Stepwise edits to a minibinder against an eL8/eL30/eS12/Gadd45 domain protein

The target was a ribosomal protein eL8/eL30/eS12/Gadd45 domain-containing protein from Bacillota.

Target sequence: MGLARKAGRLKVGAAACRQALARGEARLVVLACDGSDRTQRTFQELAARAGVPVLCPAGKKQLGHRLGCDEVAVTVITDPSLARAVRQTAPGAGASKTRG

Starting binder sequence: DEDEEELEKLIKRLKKRLQELRQRKSSSTDSDTYQRELTEIIIEIIKKLNKWIRRKRKKKKKK

Here is the predicted structure of the unmutated complex.
């Protein structure tokens, strides 16, 4: 068992985010609300299969502008406690269900 | 490692910002204002984590 290094708590871009979801590392998906239909469908489906909530707080230009990039369609937070804090603050996070 | 400690401090600070929003806005803020402020914090989280990751991976933009 080698020394594990955390490569960060965030993945940016479609390829990295798909990997994080496939590897069970994803804890929260932040998806641009005006991204392509393909991107939206892909990540909503991947997140649902992984049991990971999805938030769509802003459009791709807004997300990209604040990151110093042109546009960003999808990011994934992989830190469990940070993702939980965001989810607790955000109304209507996914995975809600009825209960007794 | 000091890099991991710096990241944990950043994450704790961001979580405190979220908690402060929940506390400050729970009683009197309309939902549009709350959503806007939440969006700003989410974007700041992504921005700061991405900046930290880019520092760790700065070899990606080599000449």
């Amino acid at each position: 068992m080698g020394l594990a290094r955390k490569a960060g708590r965030l993945k940016v871009g479609a390829a990295a985010c798909r990997q994080a979801l496939a590897r069970g590392e994803a804890r929260l998906v932040v998806l641009a609300c005006d991204g392509s239909d393909r991107t939206q469908r892909t990540f909503q489906e991947l997140a649902a299969r992984a049991g990971v909530p999805v938030l769509c707080p802003a459009g791709k230009k807004q997300l990209g502008h604040r990151l110093g990039c042109d546009e960003v369609a999808v990011t994934v937070i992989t830190d469990p406690s940070l993702a939980r804090a965001v989810r607790q603050t955000a109304p209507g996070a996914g995975a809600s269900k009825t209960r007794g | 490692d000091e890099d991991e400690e710096e990241l944990e401090k950043l994450i704790k600070r961001l979580k405190k910002r979220l908690q402060e929003l929940r506390q400050r806005k729970s009683s009197s803020t309309d939902s549009d204002t709350y959503q806007r402020e939440l969006t700003e914090i989410i974007i700041e989280i992504i921005k700061k984590l991405n900046k930290w990751i880019r520092r760790k991976r700065k070899k990606k933009k080599k000449k």

All structures and binding effects described here were predicted by computation, and none was measured.

Step 1. E8R/I46L was applied to the starting binder, the first template (the best design so far). In binder helix 1, E8 grazed target R9; in helix 2, I46 lay against target L10, V30, L67 and T75. The predicted interaction with the target benefited, and the variant became the template. R8 made no lasting contact, while L46 kept target V30 and L67 and exchanged L10 and T75 for I77. Leucine may have suited this largely nonpolar patch, but the edits were not tested separately.

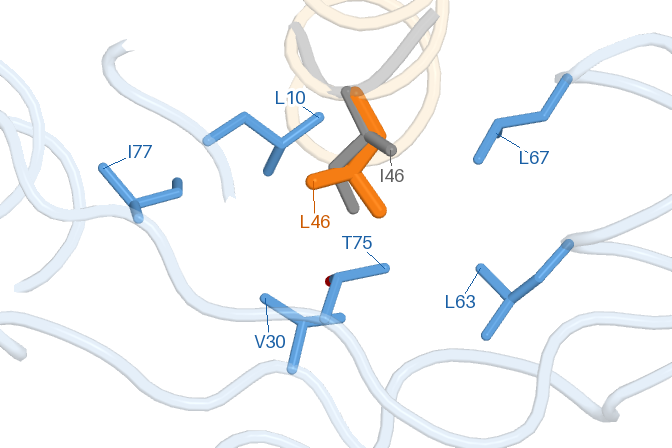
I46L is shown with the old side chain in gray, the new one in orange, and target L10, V30, L67, T75 and I77 in blue. Throughout, dashed lines are the polar contacts of just the one model drawn; a bond that most other predictions lack is treated as absent in the text.

Step 2. I11W/L21V/L49E changed binder residues that touched target L82 (I11), T89 (L21), and R9 and L10 (L49). The prediction was a far worse binder, and the template stayed. No reliable bound structure emerged, so new contacts could not be assigned. Tryptophan's bulk, valine's shorter reach or a charge beside target L10 could each have contributed.

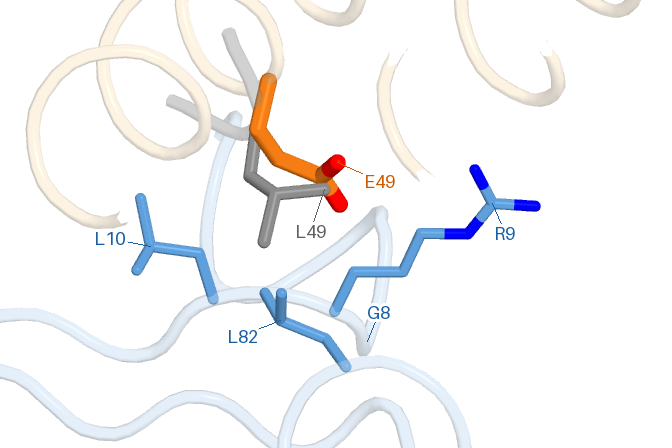
L49E is shown with target G8, R9, L10 and L82.

Step 3. L38M/E40Y altered helix 2, where L38 rested against target T89 and A90, and E40 formed a salt bridge with target R66. Binding was evaluated computationally, and the pair hurt it severely. The variant could not be placed with confidence and was dropped. Tyrosine could not have preserved the charge pairing, though methionine may also have fitted poorly.

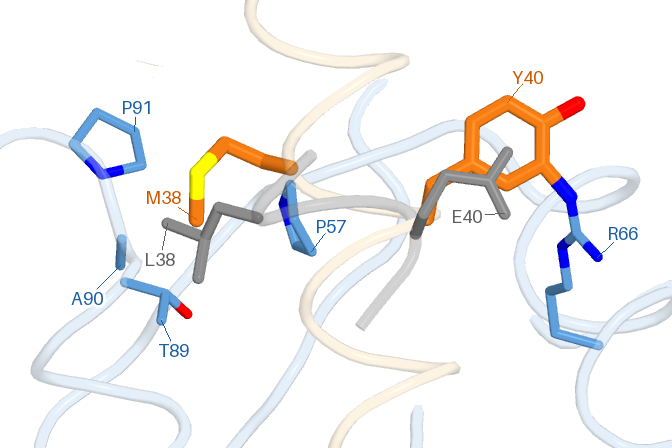
L38M/E40Y is shown with target R66, T89 and A90.

Step 4. In E4W/K15W/R54Q, the outgoing K15 lay across target S81, L82 and A85, while E4 only brushed target R9, and R54 brushed target L67, G68 and C69. The predicted annotation was strongly affinity-reducing, and the edits were discarded. The binding mode was unresolved. A rigid indole might have crowded the target helix where flexible lysine had fitted, but this was not isolated.

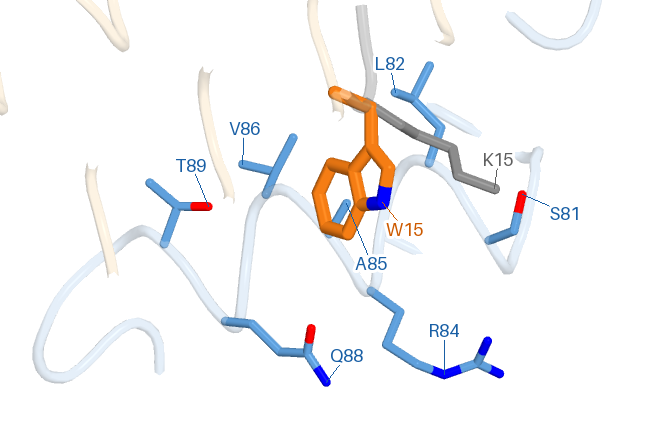
K15W, overlaid on the template's pose, is shown with target S81, L82 and A85.

Step 5. L18F/Y34W enlarged L18, which contacted target A85, V86 and T89, and Y34, which touched T89 and hydrogen-bonded to its backbone. The modelled interaction suffered greatly, leaving the template unchanged. No dependable complex was obtained. Both larger rings would have converged near target T89, where space may have been limited.

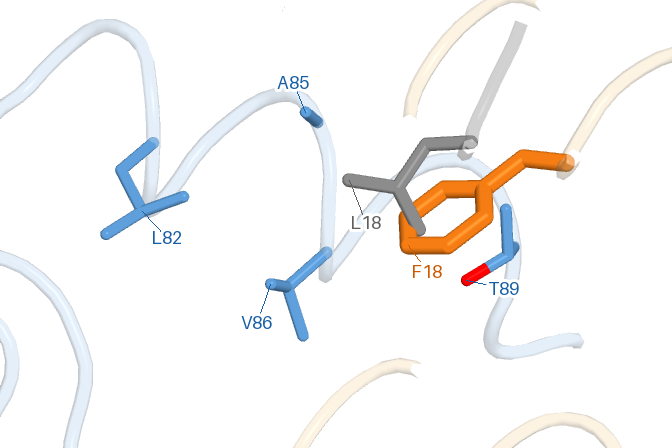
L18F is shown with target L82, A85, V86 and T89.

Step 6. L38I/R54K replaced the leucine against target T89 and A90, and the arginine skimming target L67, G68 and C69. The result was a much worse predicted binder, which was not kept. Although both edits were conservative, the variant had no credible placement. Isoleucine branches closer to the backbone and may have fitted awkwardly, but no contacts were available to explain the loss.

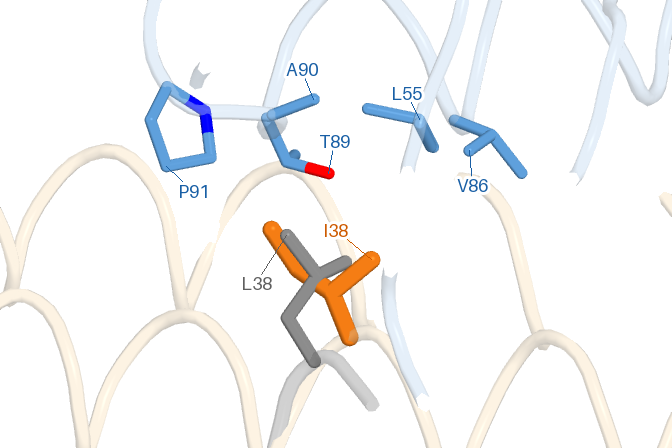
L38I is shown with target V86, T89 and A90.

Step 7. L49M/W52M changed L49, which leaned on target R9 and L10, and W52, which had no persistent contact in this template. When binding was modelled, these edits hurt it badly, and they were set aside. The bound arrangement was uncertain. Together with step 2, this hinted that leucine's shape mattered at binder position 49, although neither step changed it alone.

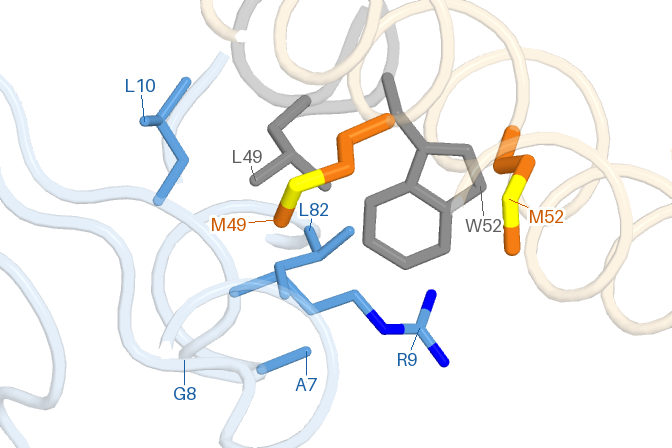
L49M/W52M is shown with target A7, G8, R9 and L10.

Step 8. I43L/K47E replaced two helix 2 residues that both lay against target R66. The computed annotation was affinity-enhancing, and this variant became the template. L43 additionally reached target L63, and E47 formed a salt bridge with R66 while still lying alongside it. Turning a like charge into an opposite one and extending nonpolar contact were both plausible causes.

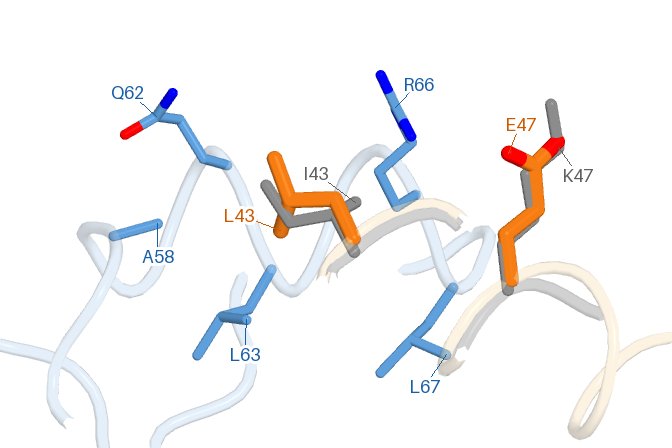
I43L/K47E is shown with target L63 and R66.

Step 9. L46N/L49W altered L46, now against target T75 and I77, and L49, against target R9 and L10. The interaction with the target was predicted to suffer heavily, so the template was retained. No trustworthy pose was found. Asparagine would have brought a polar amide to a mostly nonpolar surface, and tryptophan again removed leucine's shape from position 49.

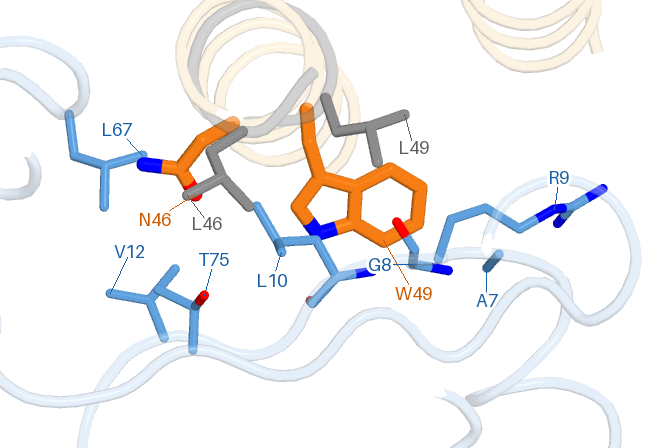
L46N/L49W, overlaid on the template's pose, is shown with target R9, L10, L67 and T75.

Step 10. L43N/R54Y changed L43, which touched target L63 and R66, and R54, which lightly met target L67. The prediction was a worse binder, and neither edit was adopted. N43 kept target R66 but lost L63, and Y54 found no stable partner. The shorter, polar asparagine probably covered this site less well than leucine.

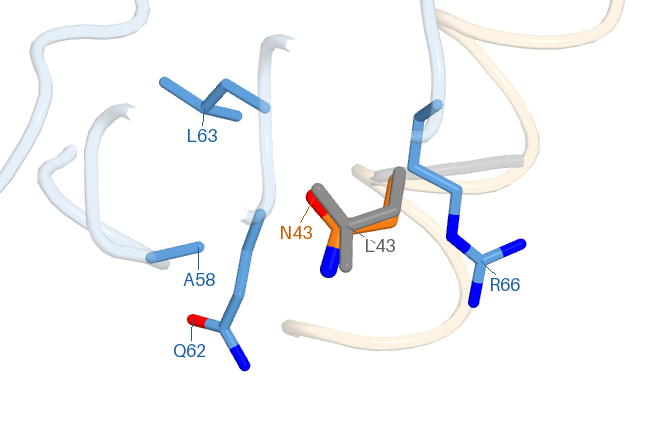
L43N is shown with target L63 and R66.

Step 11. L21N/I42V/I45V changed residues contacting target T89 (L21), V30, P57 and V86 (I42), and L82 (I45). Evaluated in the model, the edits hurt binding substantially and were rejected. The binder shifted: N21 disengaged, V42 touched target V30 and L55, and V45 only grazed target I77. Some contacts formed elsewhere, but binder L18 lost target V86 and T89. The smaller side chains probably left the nonpolar core underfilled.

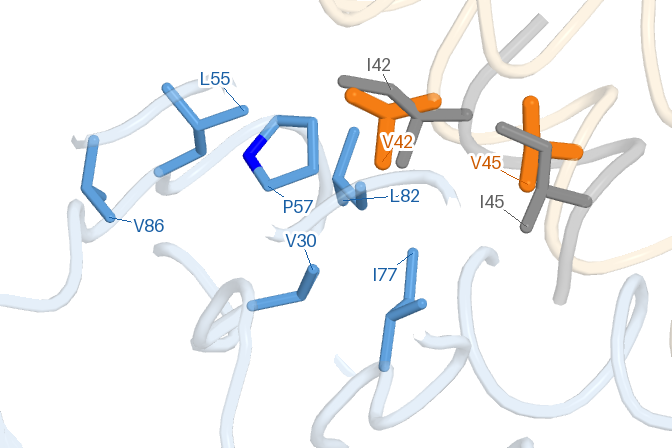
I42V/I45V is shown with target V30, L55, P57, I77, L82 and V86.

Step 12. E44D/I53K/K60R involved E44, marginally touching target R66, I53, against target G8 and L10, and K60, with no regular contact. The predicted annotation was roughly affinity-neutral, and the template stood. D44 formed a salt bridge with target R66, K53 kept target G8 and hydrogen-bonded to the L10 backbone, and R60 remained free. Binder R22 lost its hydrogen bond to target T89, so gains and losses may have cancelled.

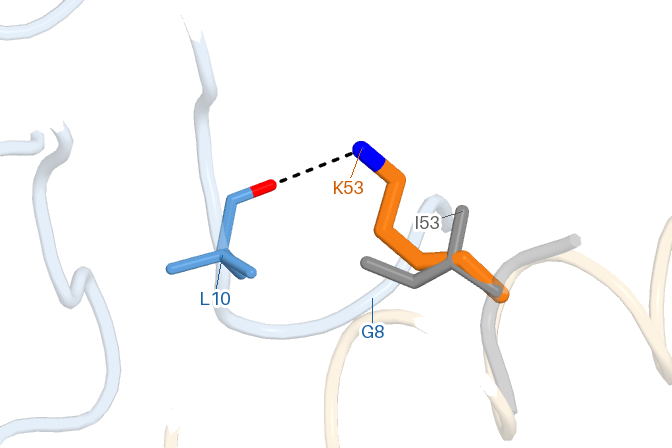
I53K is shown with target G8 and L10.

Step 13. L7A/L38F changed L7, in helix 1 against target R9, and L38, against target T89 and A90. The computed interaction was essentially unaffected, and the variant was not carried forward. F38 spread over target L55, V86, T89, A90 and P91, and binder Y34 also gained P91, but A7 scarcely reached target R9. The loss at position 7 may have offset a gain from the ring.

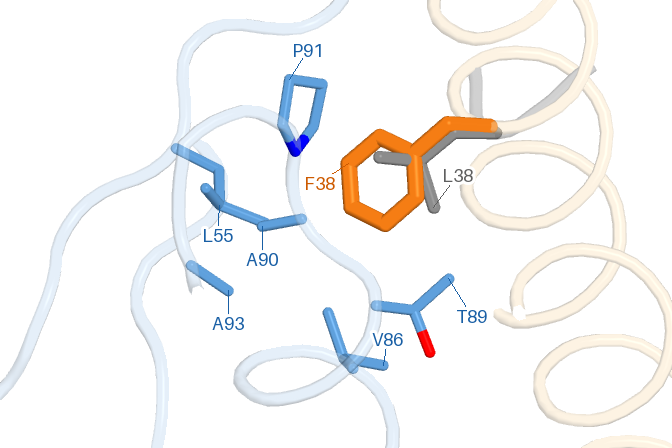
L38F is shown with target L55, V86, T89, A90 and P91.

Step 14. L7M/L38F/K60R replaced the same two leucines, against target R9 and target T89 and A90 respectively, along with the non-contacting K60. The prediction was a better binder, which became the template. F38 made the same broad contacts, M7 touched target G8 as well as R9, and R60 stayed unengaged. Comparison with step 13 suggested that a long side chain at position 7 mattered, although K60R also differed.

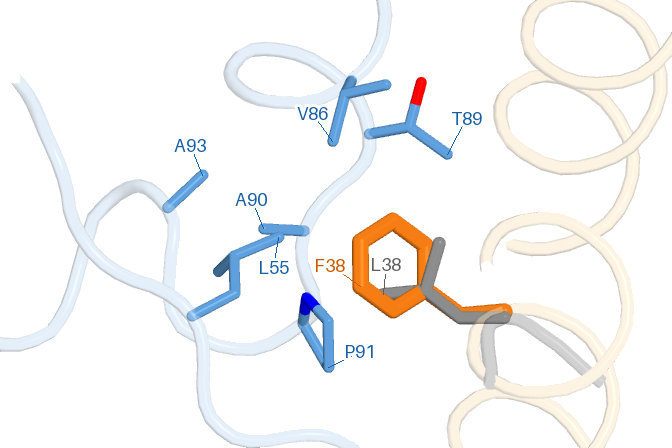
L38F is shown beside target L55, V86, T89, A90 and P91.

Step 15. L43Q/W52N changed L43, against target R66, and W52, which in this template rested on target A7 and G8. Binding was modelled for the pair, which hurt it and was not retained. Q43 still touched target R66, but N52 lost contact, and the salt bridge from binder E40 to R66 disappeared. Replacing nonpolar surface with amides probably loosened the fit at one or both sites.

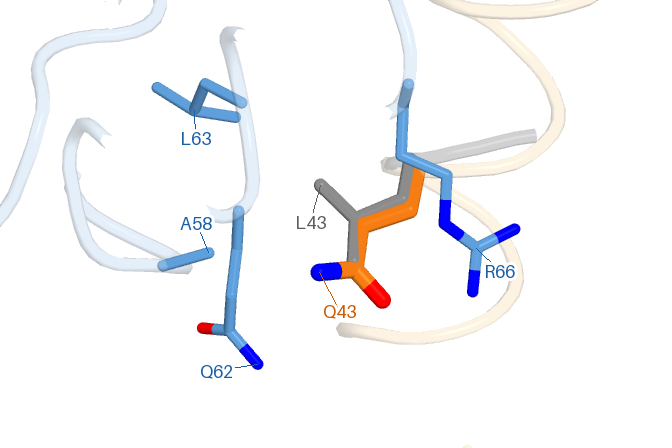
L43Q is shown with target Q62, L63 and R66.

Step 16. Y34H/Q35R changed two residues touching target P91, of which Y34 also lay against target T89 and hydrogen-bonded to its backbone. The computed annotation was about affinity-neutral, and the template was kept. Both new residues still touched target P91, and H34 preserved the hydrogen bond despite losing the other contact with T89. That continuity may have explained the tolerance.

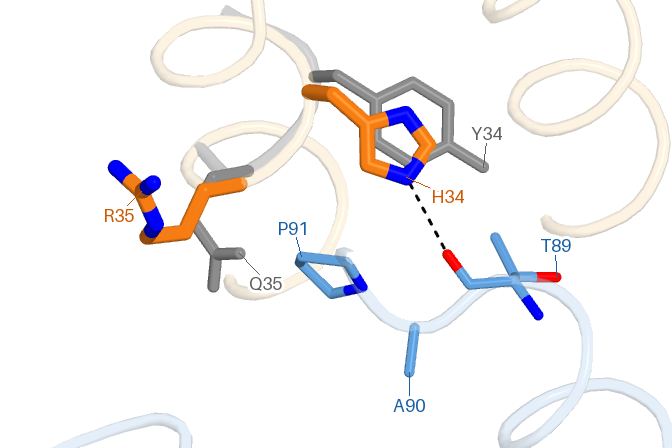
Y34H/Q35R is shown with target T89, A90 and P91.

Step 17. M7Q/L43Y replaced M7, against target G8 and R9, and L43, against target R66. The predicted interaction suffered, and the edits were dropped. Q7 kept the same partners, while Y43 touched target A58, Q62, L63 and R66 and hydrogen-bonded to Q62. However, binder E4 lost its salt bridge with target R9, I42 lost target V30, and E47 lost its close fit against target R66. The ring may have gained contacts at its neighbors' expense, or glutamine may have been a poor substitute for methionine.

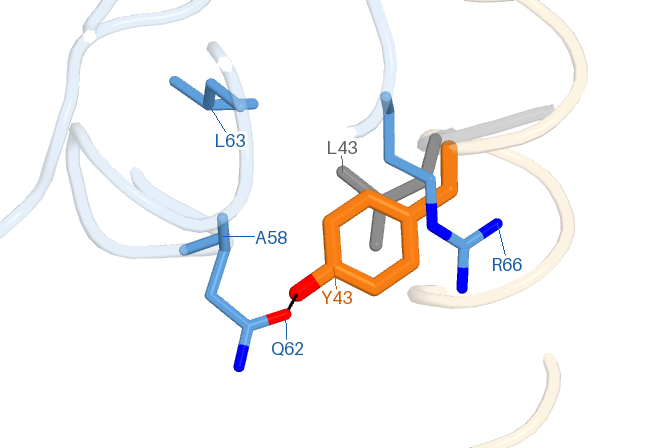
L43Y is shown with target A58, Q62, L63 and R66.

Step 18. I11E/I42F/L43K changed residues contacting target R9 and D79 (I11), V30 and V86 (I42), and R66 (L43). The prediction was a far worse binder, and the template remained. E11 formed a salt bridge with target R9 but sat near the negative D79, and K43 sat against the positive target R66. F42 added target P57, while binder M7 and W52 lost target G8. Like-charge repulsion was a likely cause, though phenylalanine's bulk could have contributed.

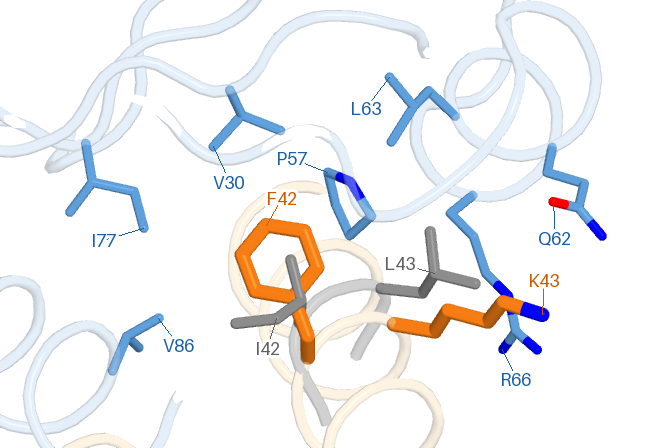
I42F/L43K is shown with target V30, P57, R66 and V86.

The best design overall came from step 14 and carried L7M/E8R/L38F/I43L/I46L/K47E/K60R. It was predicted to bind far better than the starting binder, with a confidently modelled interface.

Final binder sequence: DEDEEEMRKLIKRLKKRLQELRQRKSSSTDSDTYQREFTEIILEILEKLNKWIRRKRKKRKKK

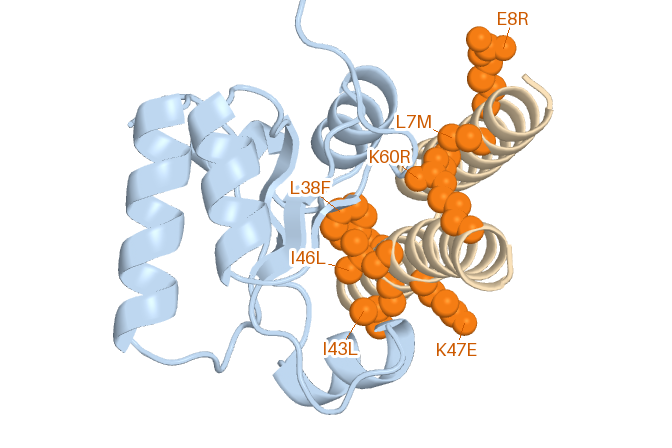
The final complex is shown with the target in pale blue, the binder in pale orange, and side chains differing from the start as orange spheres.

Because edits always came in groups, the preferences at single positions remained inferences. The predictions favored a core of medium-sized aliphatic binder residues: L18 against target A85, V86 and T89, I42 against target V30 and V86, I45 against target L82, and L49 against target R9 and L10. Leucine was also retained at position 46, though it showed no steady contact in the final model. Phenylalanine suited position 38, covering target L55, V86 and T89 to P91, beside a hydrogen-bond donor at position 34 for the T89 backbone.

Around target R66, the predictions favored glutamates at binder positions 40 and 47 and leucine at 43. Near target A7 to R9, they favored acidic E4 and nonpolar M7, I11 and W52. They argued against like charges beside target R66 or D79, polar replacements at binder positions 43 and 46, a trimmed core, large rings at 11, 15 and 18, and any replacement tried for L49.